A binder for this site must grip a surface built mostly of β-strands, where leucine, valine, isoleucine and alanine lie beside charged side chains. The chemical problem is to cover the greasy parts without stranding polar groups away from both water and a partner. The target is a DUF503 domain-containing protein from Chloroflexota, possibly a single domain of it, and the binder is a nanobody.

Target sequence: MVLGLLRIRLRFVAHSRKEKRALVKSVVERLRHRYNAAVSEAGDLDALDLTTIAIACLSSESAHADAQLQEIAGAVEGWRLDAEVIDIETELISV

Starting nanobody: DVQLQASGGGSVQAGGSLRLSCVASQNVSNFFLLGWYRQVPGSQRERVALIVDGYLFYAGSVEGRFTISRDNAKNSIYLQMNNLKPEDSAVYYCRAVGDGSYWGQGTQVTVSS

Folding the sequences together gives this model.
Amino acid sequence: MVLGLLRIRLRFVAHSRKEKRALVKSVVERLRHRYNAAVSEAGDLDALDLTTIAIACLSSESAHADAQLQEIAGAVEGWRLDAEVIDIETELISV
Amino acid sequence: DVQLQASGGGSVQAGGSLRLSCVASQNVSNFFLLGWYRQVPGSQRERVALIVDGYLFYAGSVEGRFTISRDNAKNSIYLQMNNLKPEDSAVYYCRAVGDGSYWGQGTQVTVSS
């Protein structure tokens, strides 16, 4: 069993913390629904223009875990968000 | 900048117990992943126990004997290690993952038969 961990940092323009929360909520909820994954905002909580989102998925094999992480990262980049992906990090953890 | 301070290691006879502590410089509820890893000289660091978004994972070799927990009020995570075996001897490292991946300095556990 492999735990796939993905961290994505987004930069965006938000004119209020309410606007930031709406963007972050939209991304998190879409990821949870589409990939049945554990997802939350994991960093940059006090920044108006940044967020770090962490995603965790379970898989039986490392190749499948890695492929799923790449698919998720590609999906976030392809969503026409008012946000720029500025960092992507992945890790596979045997569990 | 996140700092983790591990403590609670020591020497114990087989069958004994130890409790490791790790104090974070930030609220531990801010981290997506919290965990304990261990390493013997000449080997890769291995995962012992994790809390990932509230879900718990244990290495098979420690399941039923070790318990990971956290105390948000004390900004700490713990590893309760019961029924210790010589094979559990290692340097134990705490880990926190949020906007980055952070490691404690390690604490030595030595279990003698």
């Amino acid at each position: 069993m492999v735990l796939g961990l993905l961290r994505i940092r987004l930069r965006f323009v938000a004119h209020s913390r309410k606007e930031k929360r709406a963007l972050v909520k939209s991304v998190v909820e879409r990821l949870r629904h589409r990939y049945n994954a554990a997802v939350s905002e994991a960093g940059d909580l006090d920044a108006l223009d940044l967020t770090t989102i962490a995603i965790a998925c379970l898989s039986s094999e490392s190749a499948h875990a890695d492929a799923q992480l790449q698919e998720i990262a590609g999906a976030v980049e392809g969503w026409r968000l008012d946000a720029e992906v500025i960092d992507i990090e992945t890790e596979l953890i045997s569990v | 900048d996140v700092q983790l301070q591990a403590s609670g290691g020591g020497s114990v006879q087989a069958g004994g117990s130890l409790r490791l502590s790790c104090v974070a410089s930030q609220n531990v509820s801010n981290f997506f992943l919290l965990g304990w890893y261990r390493q013997v000289p000449g080997s890769q660091r291995e995962r012992v126990a994790l809390i990932v978004d509230g879900y718990l994972f244990y290495a098979g070799s420690v399941e039923g004997r070790f318990t990971i927990s956290r105390d948000n009020a004390k900004n700490s995570i713990y590893l309760q290690m019961n029924n210790l075996k010589p094979e559990d001897s290692a340097v134990y490292y705490c880990r926190a993952v949020g906007d980055g991946s952070y490691w404690g300095q390690g604490t030595q556990v030595t279990v003698s038969s």

Residues are numbered sequentially along each chain, not by an antibody scheme. All structures and binding effects here come from a prediction model, so they are plausible estimates rather than measurements. Each variant is built on the baseline, the best design so far, and compared with it.

## Variant 1: G54E

G54E is predicted to diminish binding. The binder's Gly54, in CDR2, has no steady target contact, and the glutamate variant has no reliable pose. Contacts do not explain the loss, though the loop may need a backbone conformation that glycine adopts more easily than other residues.

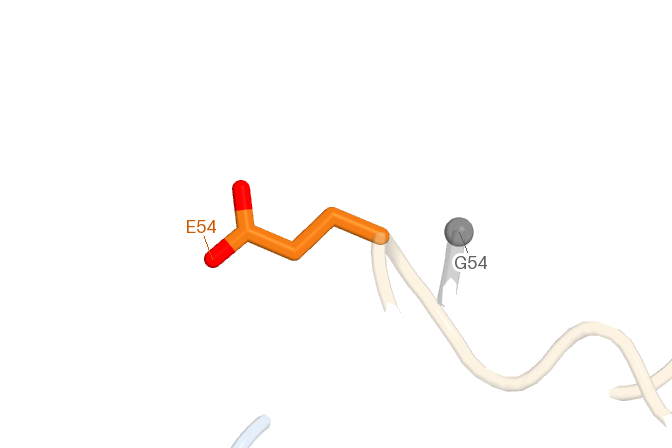
G54E, with the old side chain gray and the new one orange; target residues, blue in these close-ups, are too distant to appear here. Throughout, dashed lines are the polar contacts of just the one model drawn; the text goes by what most predictions agree on, which may be fewer bonds.

## Variant 2: V52L

With V52L, predicted binding is weaker. Val52 in CDR2 rests against the target's Leu3, whereas the leucine variant cannot be placed with confidence. Both side chains are hydrophobic, so shape is the likelier issue: leucine reaches farther and branches one carbon later.

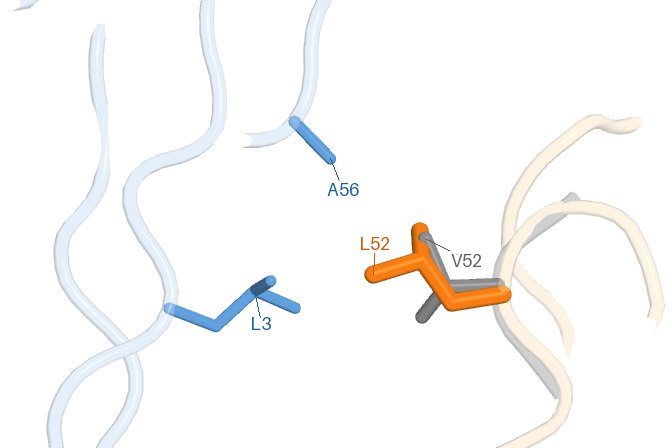
V52L overlaid on the baseline pose, with target Leu3 and Ala56.

## Variant 3: F32P

F32P comes out behind in the prediction. Phe32 in CDR1 covers a broad hydrophobic patch formed by the target's Leu5, Ala38, Val39, Ala54, Ile55 and Ala56. With proline, the binding mode is uncertain. Its small ring probably cannot cover that patch, and it also constrains the backbone.

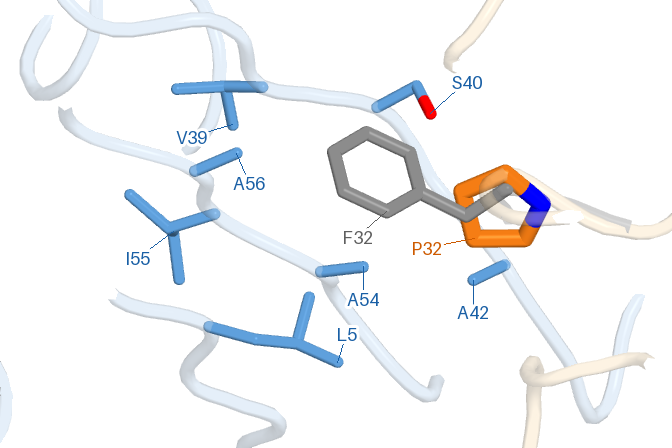
F32P overlaid on the baseline pose, with target Leu5, Val39, Ser40, Ala42, Ala54, Ile55 and Ala56.

## Variant 4: G98D+G100S

Predicted affinity decreases with G98D+G100S. Both glycines lie in CDR3, where Gly98 grazes the target's Arg7, Ala42 and Thr52, and Gly100 grazes Arg7. An aspartate might seem a natural partner for arginine, but no dependable pose emerges. The two mutations' effects cannot be separated.

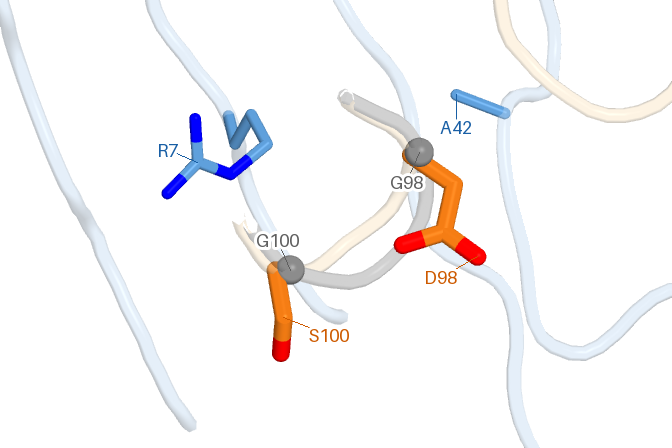
G98D+G100S overlaid on the baseline pose, with target Arg7 and Ala42.

## Variant 5: N30S

N30S weakens predicted binding. Asn30 in CDR1 only brushes the target's Ala42 and Leu45, and the serine variant's placement is unclear. A shorter polar side chain offers little to these nonpolar neighbors, although such faint contacts hardly account for the loss.

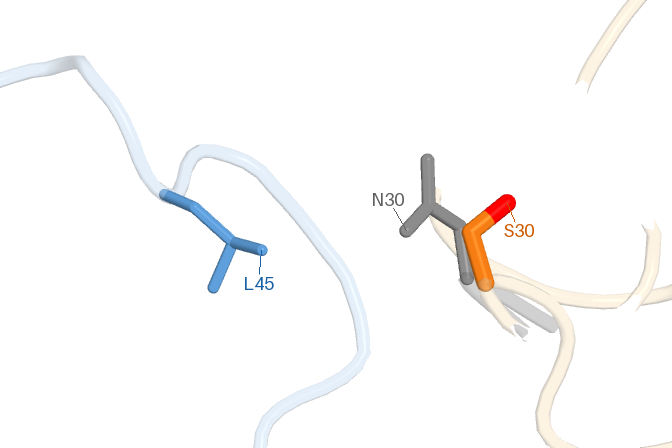
N30S, with target Leu45.

## Variant 6: L33V

L33V is predicted to diminish binding. Leu33 in CDR1 makes glancing contact with the target's Leu5 and Ile93, and with valine the model settles on no convincing complex. The shorter, β-branched side chain may fit less well there or alter the support for neighboring Phe32.

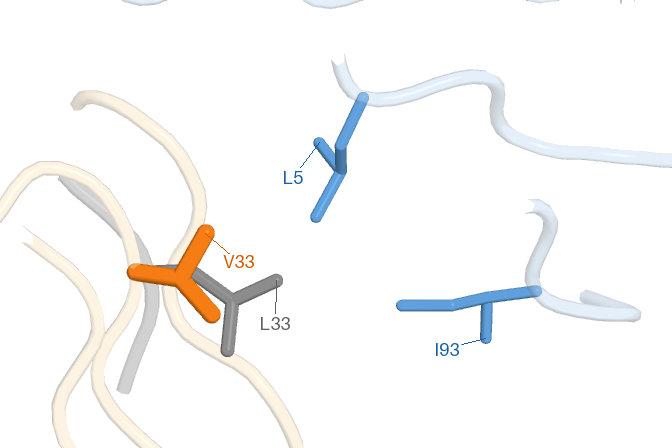
L33V, with target Leu5 and Ile93.

## Variant 7: V52W

For V52W, predicted affinity decreases. A large indole replaces the CDR2 valine that meets the target's Leu3, and the pose becomes uncertain. Together with V52L, this suggests limited room at this position, so that extra hydrophobic bulk is a liability.

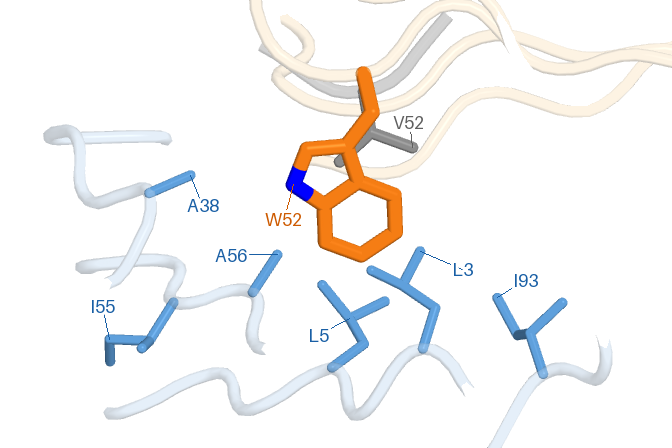
V52W overlaid on the baseline pose, with target Leu3, Leu5, Ala38, Ile55, Ala56 and Ile93.

## Variant 8: L50Y+D99I

L50Y+D99I comes out behind in the prediction, with no trustworthy pose. In the baseline, Leu50 in CDR2 lies against the target's Ile93. Asp99 in CDR3 uses its backbone to hydrogen-bond with the target's Arg9 and the backbone of Ala42, while touching Gly43 and sitting near the like-charged Asp44.

Isoleucine removes that potential repulsion but has no polar side-chain group, and tyrosine may crowd Ile93. Either mutation could be responsible.

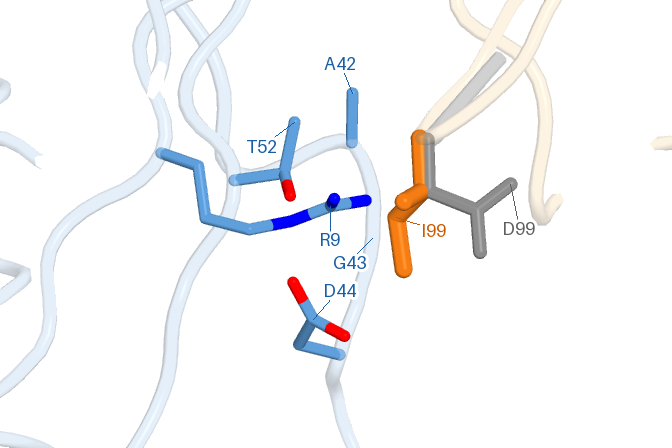
D99I overlaid on the baseline pose, with target Arg9, Ala42, Gly43, Asp44 and Thr52.

## Variant 9: S101E

Predicted binding is weaker with S101E. Ser101 in CDR3 lightly touches the target's Arg7, and the glutamate variant has no well-defined placement. The target's Glu91 is also nearby, so repulsion might offset any attraction to the arginine.

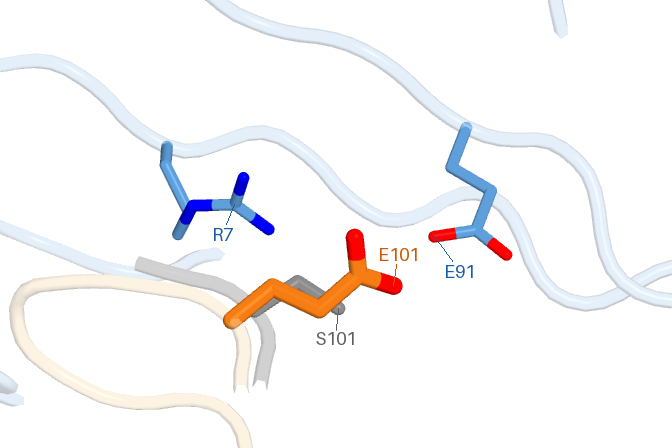
S101E overlaid on the baseline pose, with target Arg7 and Glu91.

## Variant 10: L33I+G98N

L33I+G98N lowers predicted affinity. The baseline's Leu33 skims the target's Leu5 and Ile93, and Gly98 skims Arg7, Ala42 and Thr52; the variant yields no reliable arrangement. It again puts β-branching at position 33 and a side chain at position 98, and either might disturb the fit.

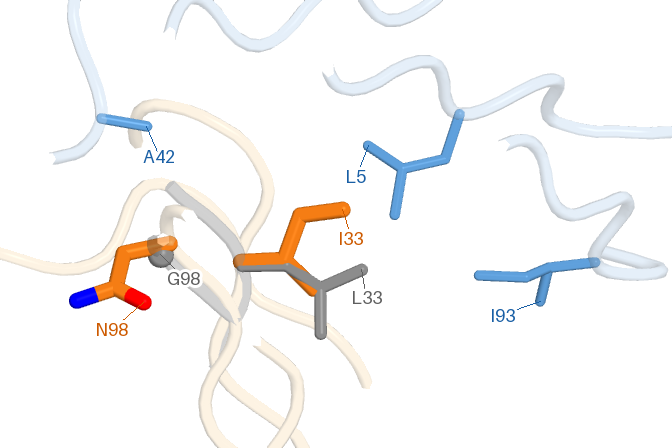
L33I+G98N overlaid on the baseline pose, with target Leu5, Ala42 and Ile93.

## Variant 11: N30E

N30E is predicted to diminish binding. It introduces a charge where the binder's Asn30 brushes the target's Ala42 and Leu45, and the resulting pose is doubtful. As with serine, a polar replacement seems poorly matched to this nonpolar spot.

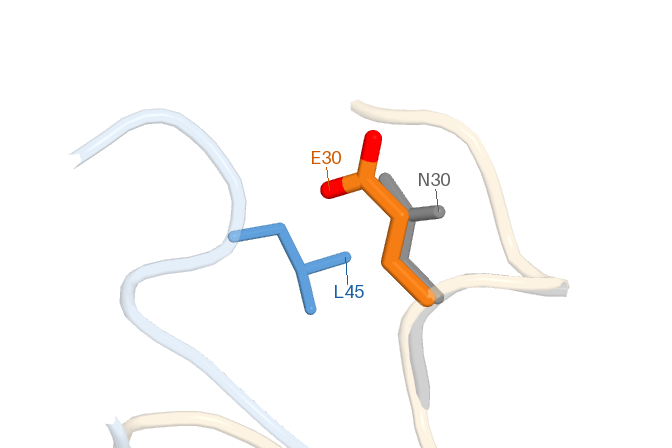
N30E overlaid on the baseline pose, with target Leu45.

## Variant 12: F32P+G98Y

F32P+G98Y comes out behind in the prediction. The binder gives up the Phe32 ring on the hydrophobic patch and gains a ring at position 98, near the target's Arg7, Ala42 and Thr52. No credible pose results. Since F32P is unfavorable alone, this shows only that tyrosine does not rescue it.

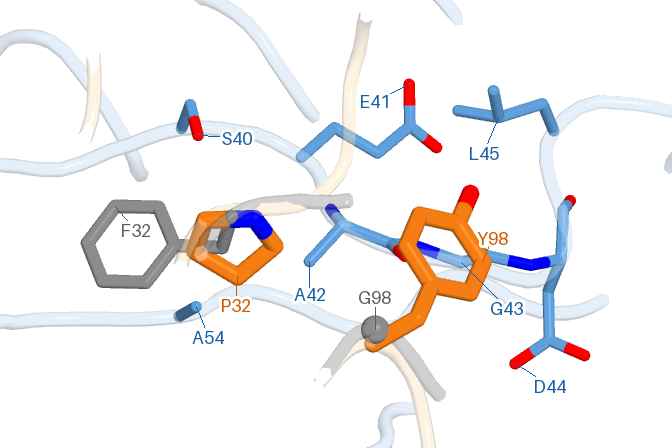
F32P+G98Y overlaid on the baseline pose, with target Ser40, Glu41, Ala42, Gly43, Asp44, Leu45 and Ala54.

## Variant 13: G98P

With G98P, predicted binding is weaker. Gly98's light contacts with the target's Arg7, Ala42 and Thr52 give way to an uncertain pose. Proline restricts backbone rotation and lacks an amide hydrogen. A need for glycine's flexibility or small size would fit all four replacements here, though only this one is tested alone.

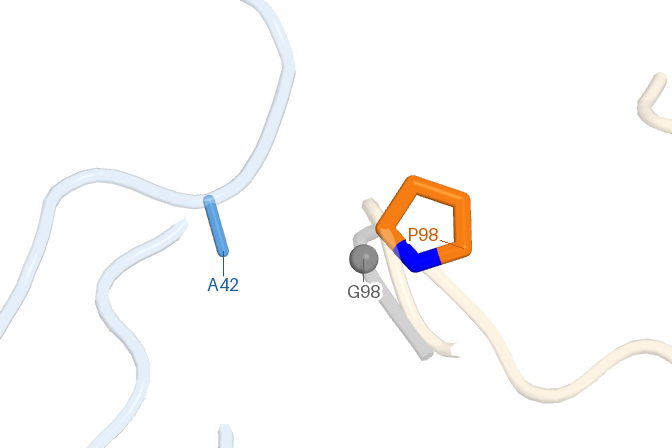
G98P, with target Ala42.

## Variant 14: N30F

N30F is predicted to boost binding, and it becomes the baseline. Where Asn30 only brushed the target's Ala42 and Leu45, Phe30 presses against Leu45. Elsewhere, the binder's Asp53 gains a hydrogen bond to the target's Ser40.

An aromatic ring can shield a leucine from water in a way that serine and glutamate cannot, which plausibly explains all three results at position 30. The distant hydrogen bond suggests a small shift in how the nanobody sits.

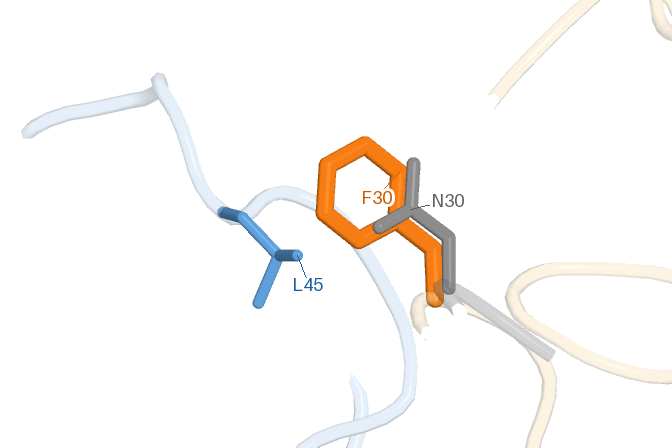
N30F, with target Leu45.

## Variant 15: V97W+G100E

Predicted affinity increases greatly with V97W+G100E, and both mutations join N30F in the baseline. Val97 in CDR3 lay against the target's Arg7, while Trp97 spans Leu5, Arg7 and Ala54. Glu100 grazes Arg7, as glycine did, and now Arg9 too, without forming a salt bridge. The backbone of the binder's Gly98 gains a hydrogen bond to Arg7, and Phe32 loses contact with Leu5.

The broad indole suits a spot where nonpolar residues adjoin an arginine's long side chain, and it appears to take over Leu5 from Phe32. The contacts point toward tryptophan, but the paired mutation does not establish its share of the gain.

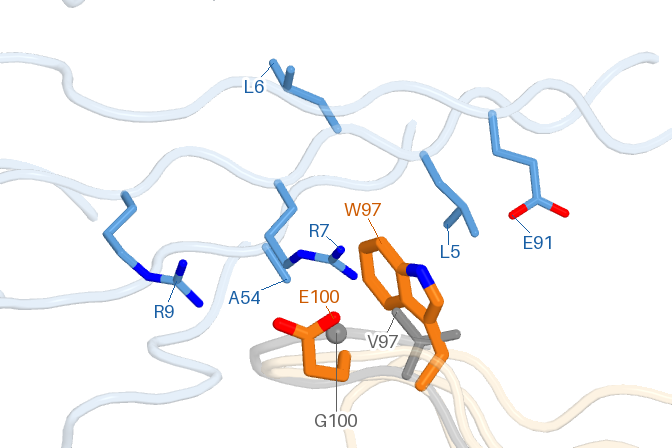
V97W+G100E, with target Leu5, Leu6, Arg7, Arg9, Ala54 and Glu91.

## Variant 16: E100L

E100L leaves predicted binding essentially unchanged, so the baseline keeps Glu100. Leucine retains the faint contact with the target's Arg7 and loses the one with Arg9. A negative charge therefore seems unnecessary here. This fits a larger role for Trp97, although tryptophan is never tested with the original Gly100.

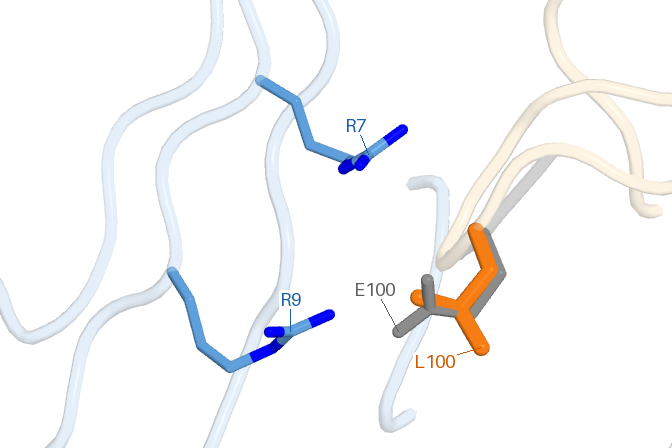
E100L, with target Arg7 and Arg9.

## Variant 17: D99Q

D99Q comes out ahead in the prediction and is kept. In the baseline, the backbone of Asp99 hydrogen-bonds to the target's Arg7 and Arg9 and to the backbone of Ala42. Gln99 loses the Arg9 bond but keeps the others, lies against Gly43, and hydrogen-bonds to both the backbone and side chain of Asp44.

Glutamine is longer than aspartate and uncharged, and its amide can donate hydrogen bonds, which probably suits this acidic loop. The isoleucine in L50Y+D99I also removes the charge but cannot make such bonds.

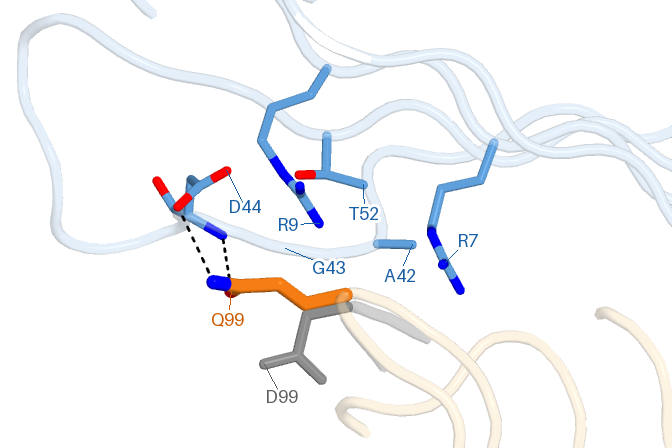
D99Q, with target Arg7, Arg9, Ala42, Gly43, Asp44 and Thr52.

## The resulting design and its site

The best design overall is N30F+V97W+D99Q+G100E. Its predicted binding is far stronger than that of the starting nanobody, and its interface is modelled with confidence.

Final nanobody: DVQLQASGGGSVQAGGSLRLSCVASQNVSFFFLLGWYRQVPGSQRERVALIVDGYLFYAGSVEGRFTISRDNAKNSIYLQMNNLKPEDSAVYYCRAWGQESYWGQGTQVTVSS

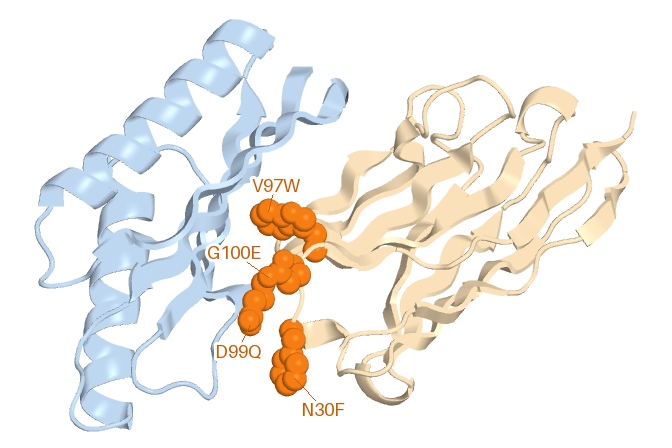
The whole final complex, with the target pale blue, the binder pale orange and the side chains that differ from the start as orange spheres.

The predictions favor two aromatic residues across the target's strands: Phe32 over Ala38, Val39, Ser40, Ala54, Ile55 and Ala56, and Trp97 over Leu5, Arg7 and Ala54. Around them, the binder's Leu33 meets Leu5, Leu50 meets Ile93, Val52 meets Leu3, and Phe57 meets Leu58 and Val95. Phenylalanine is also favored at position 30, although its contact with the target's Leu45 is not evident in the final model.

Polar groups appear most useful when they have a definite partner. The binder's Gln99 bonds to Asp44, and the backbone at positions 98 and 99 engages Arg7 and Ala42. Its Asp53 bonds to Ser40, Arg95 forms a salt bridge with Glu91, and framework Arg47 bonds to the backbone of Ser94 while lying against Ile93 and Val95. Like Phe57, these last three are never varied, so their importance is inferred from contacts alone.

Binder position 100 accepts glutamate or leucine about equally. The predictions favor keeping glycine at 54 and 98, and avoiding proline at 32, valine at 33, larger side chains at 52, serine or glutamate at 30, and glutamate at 101.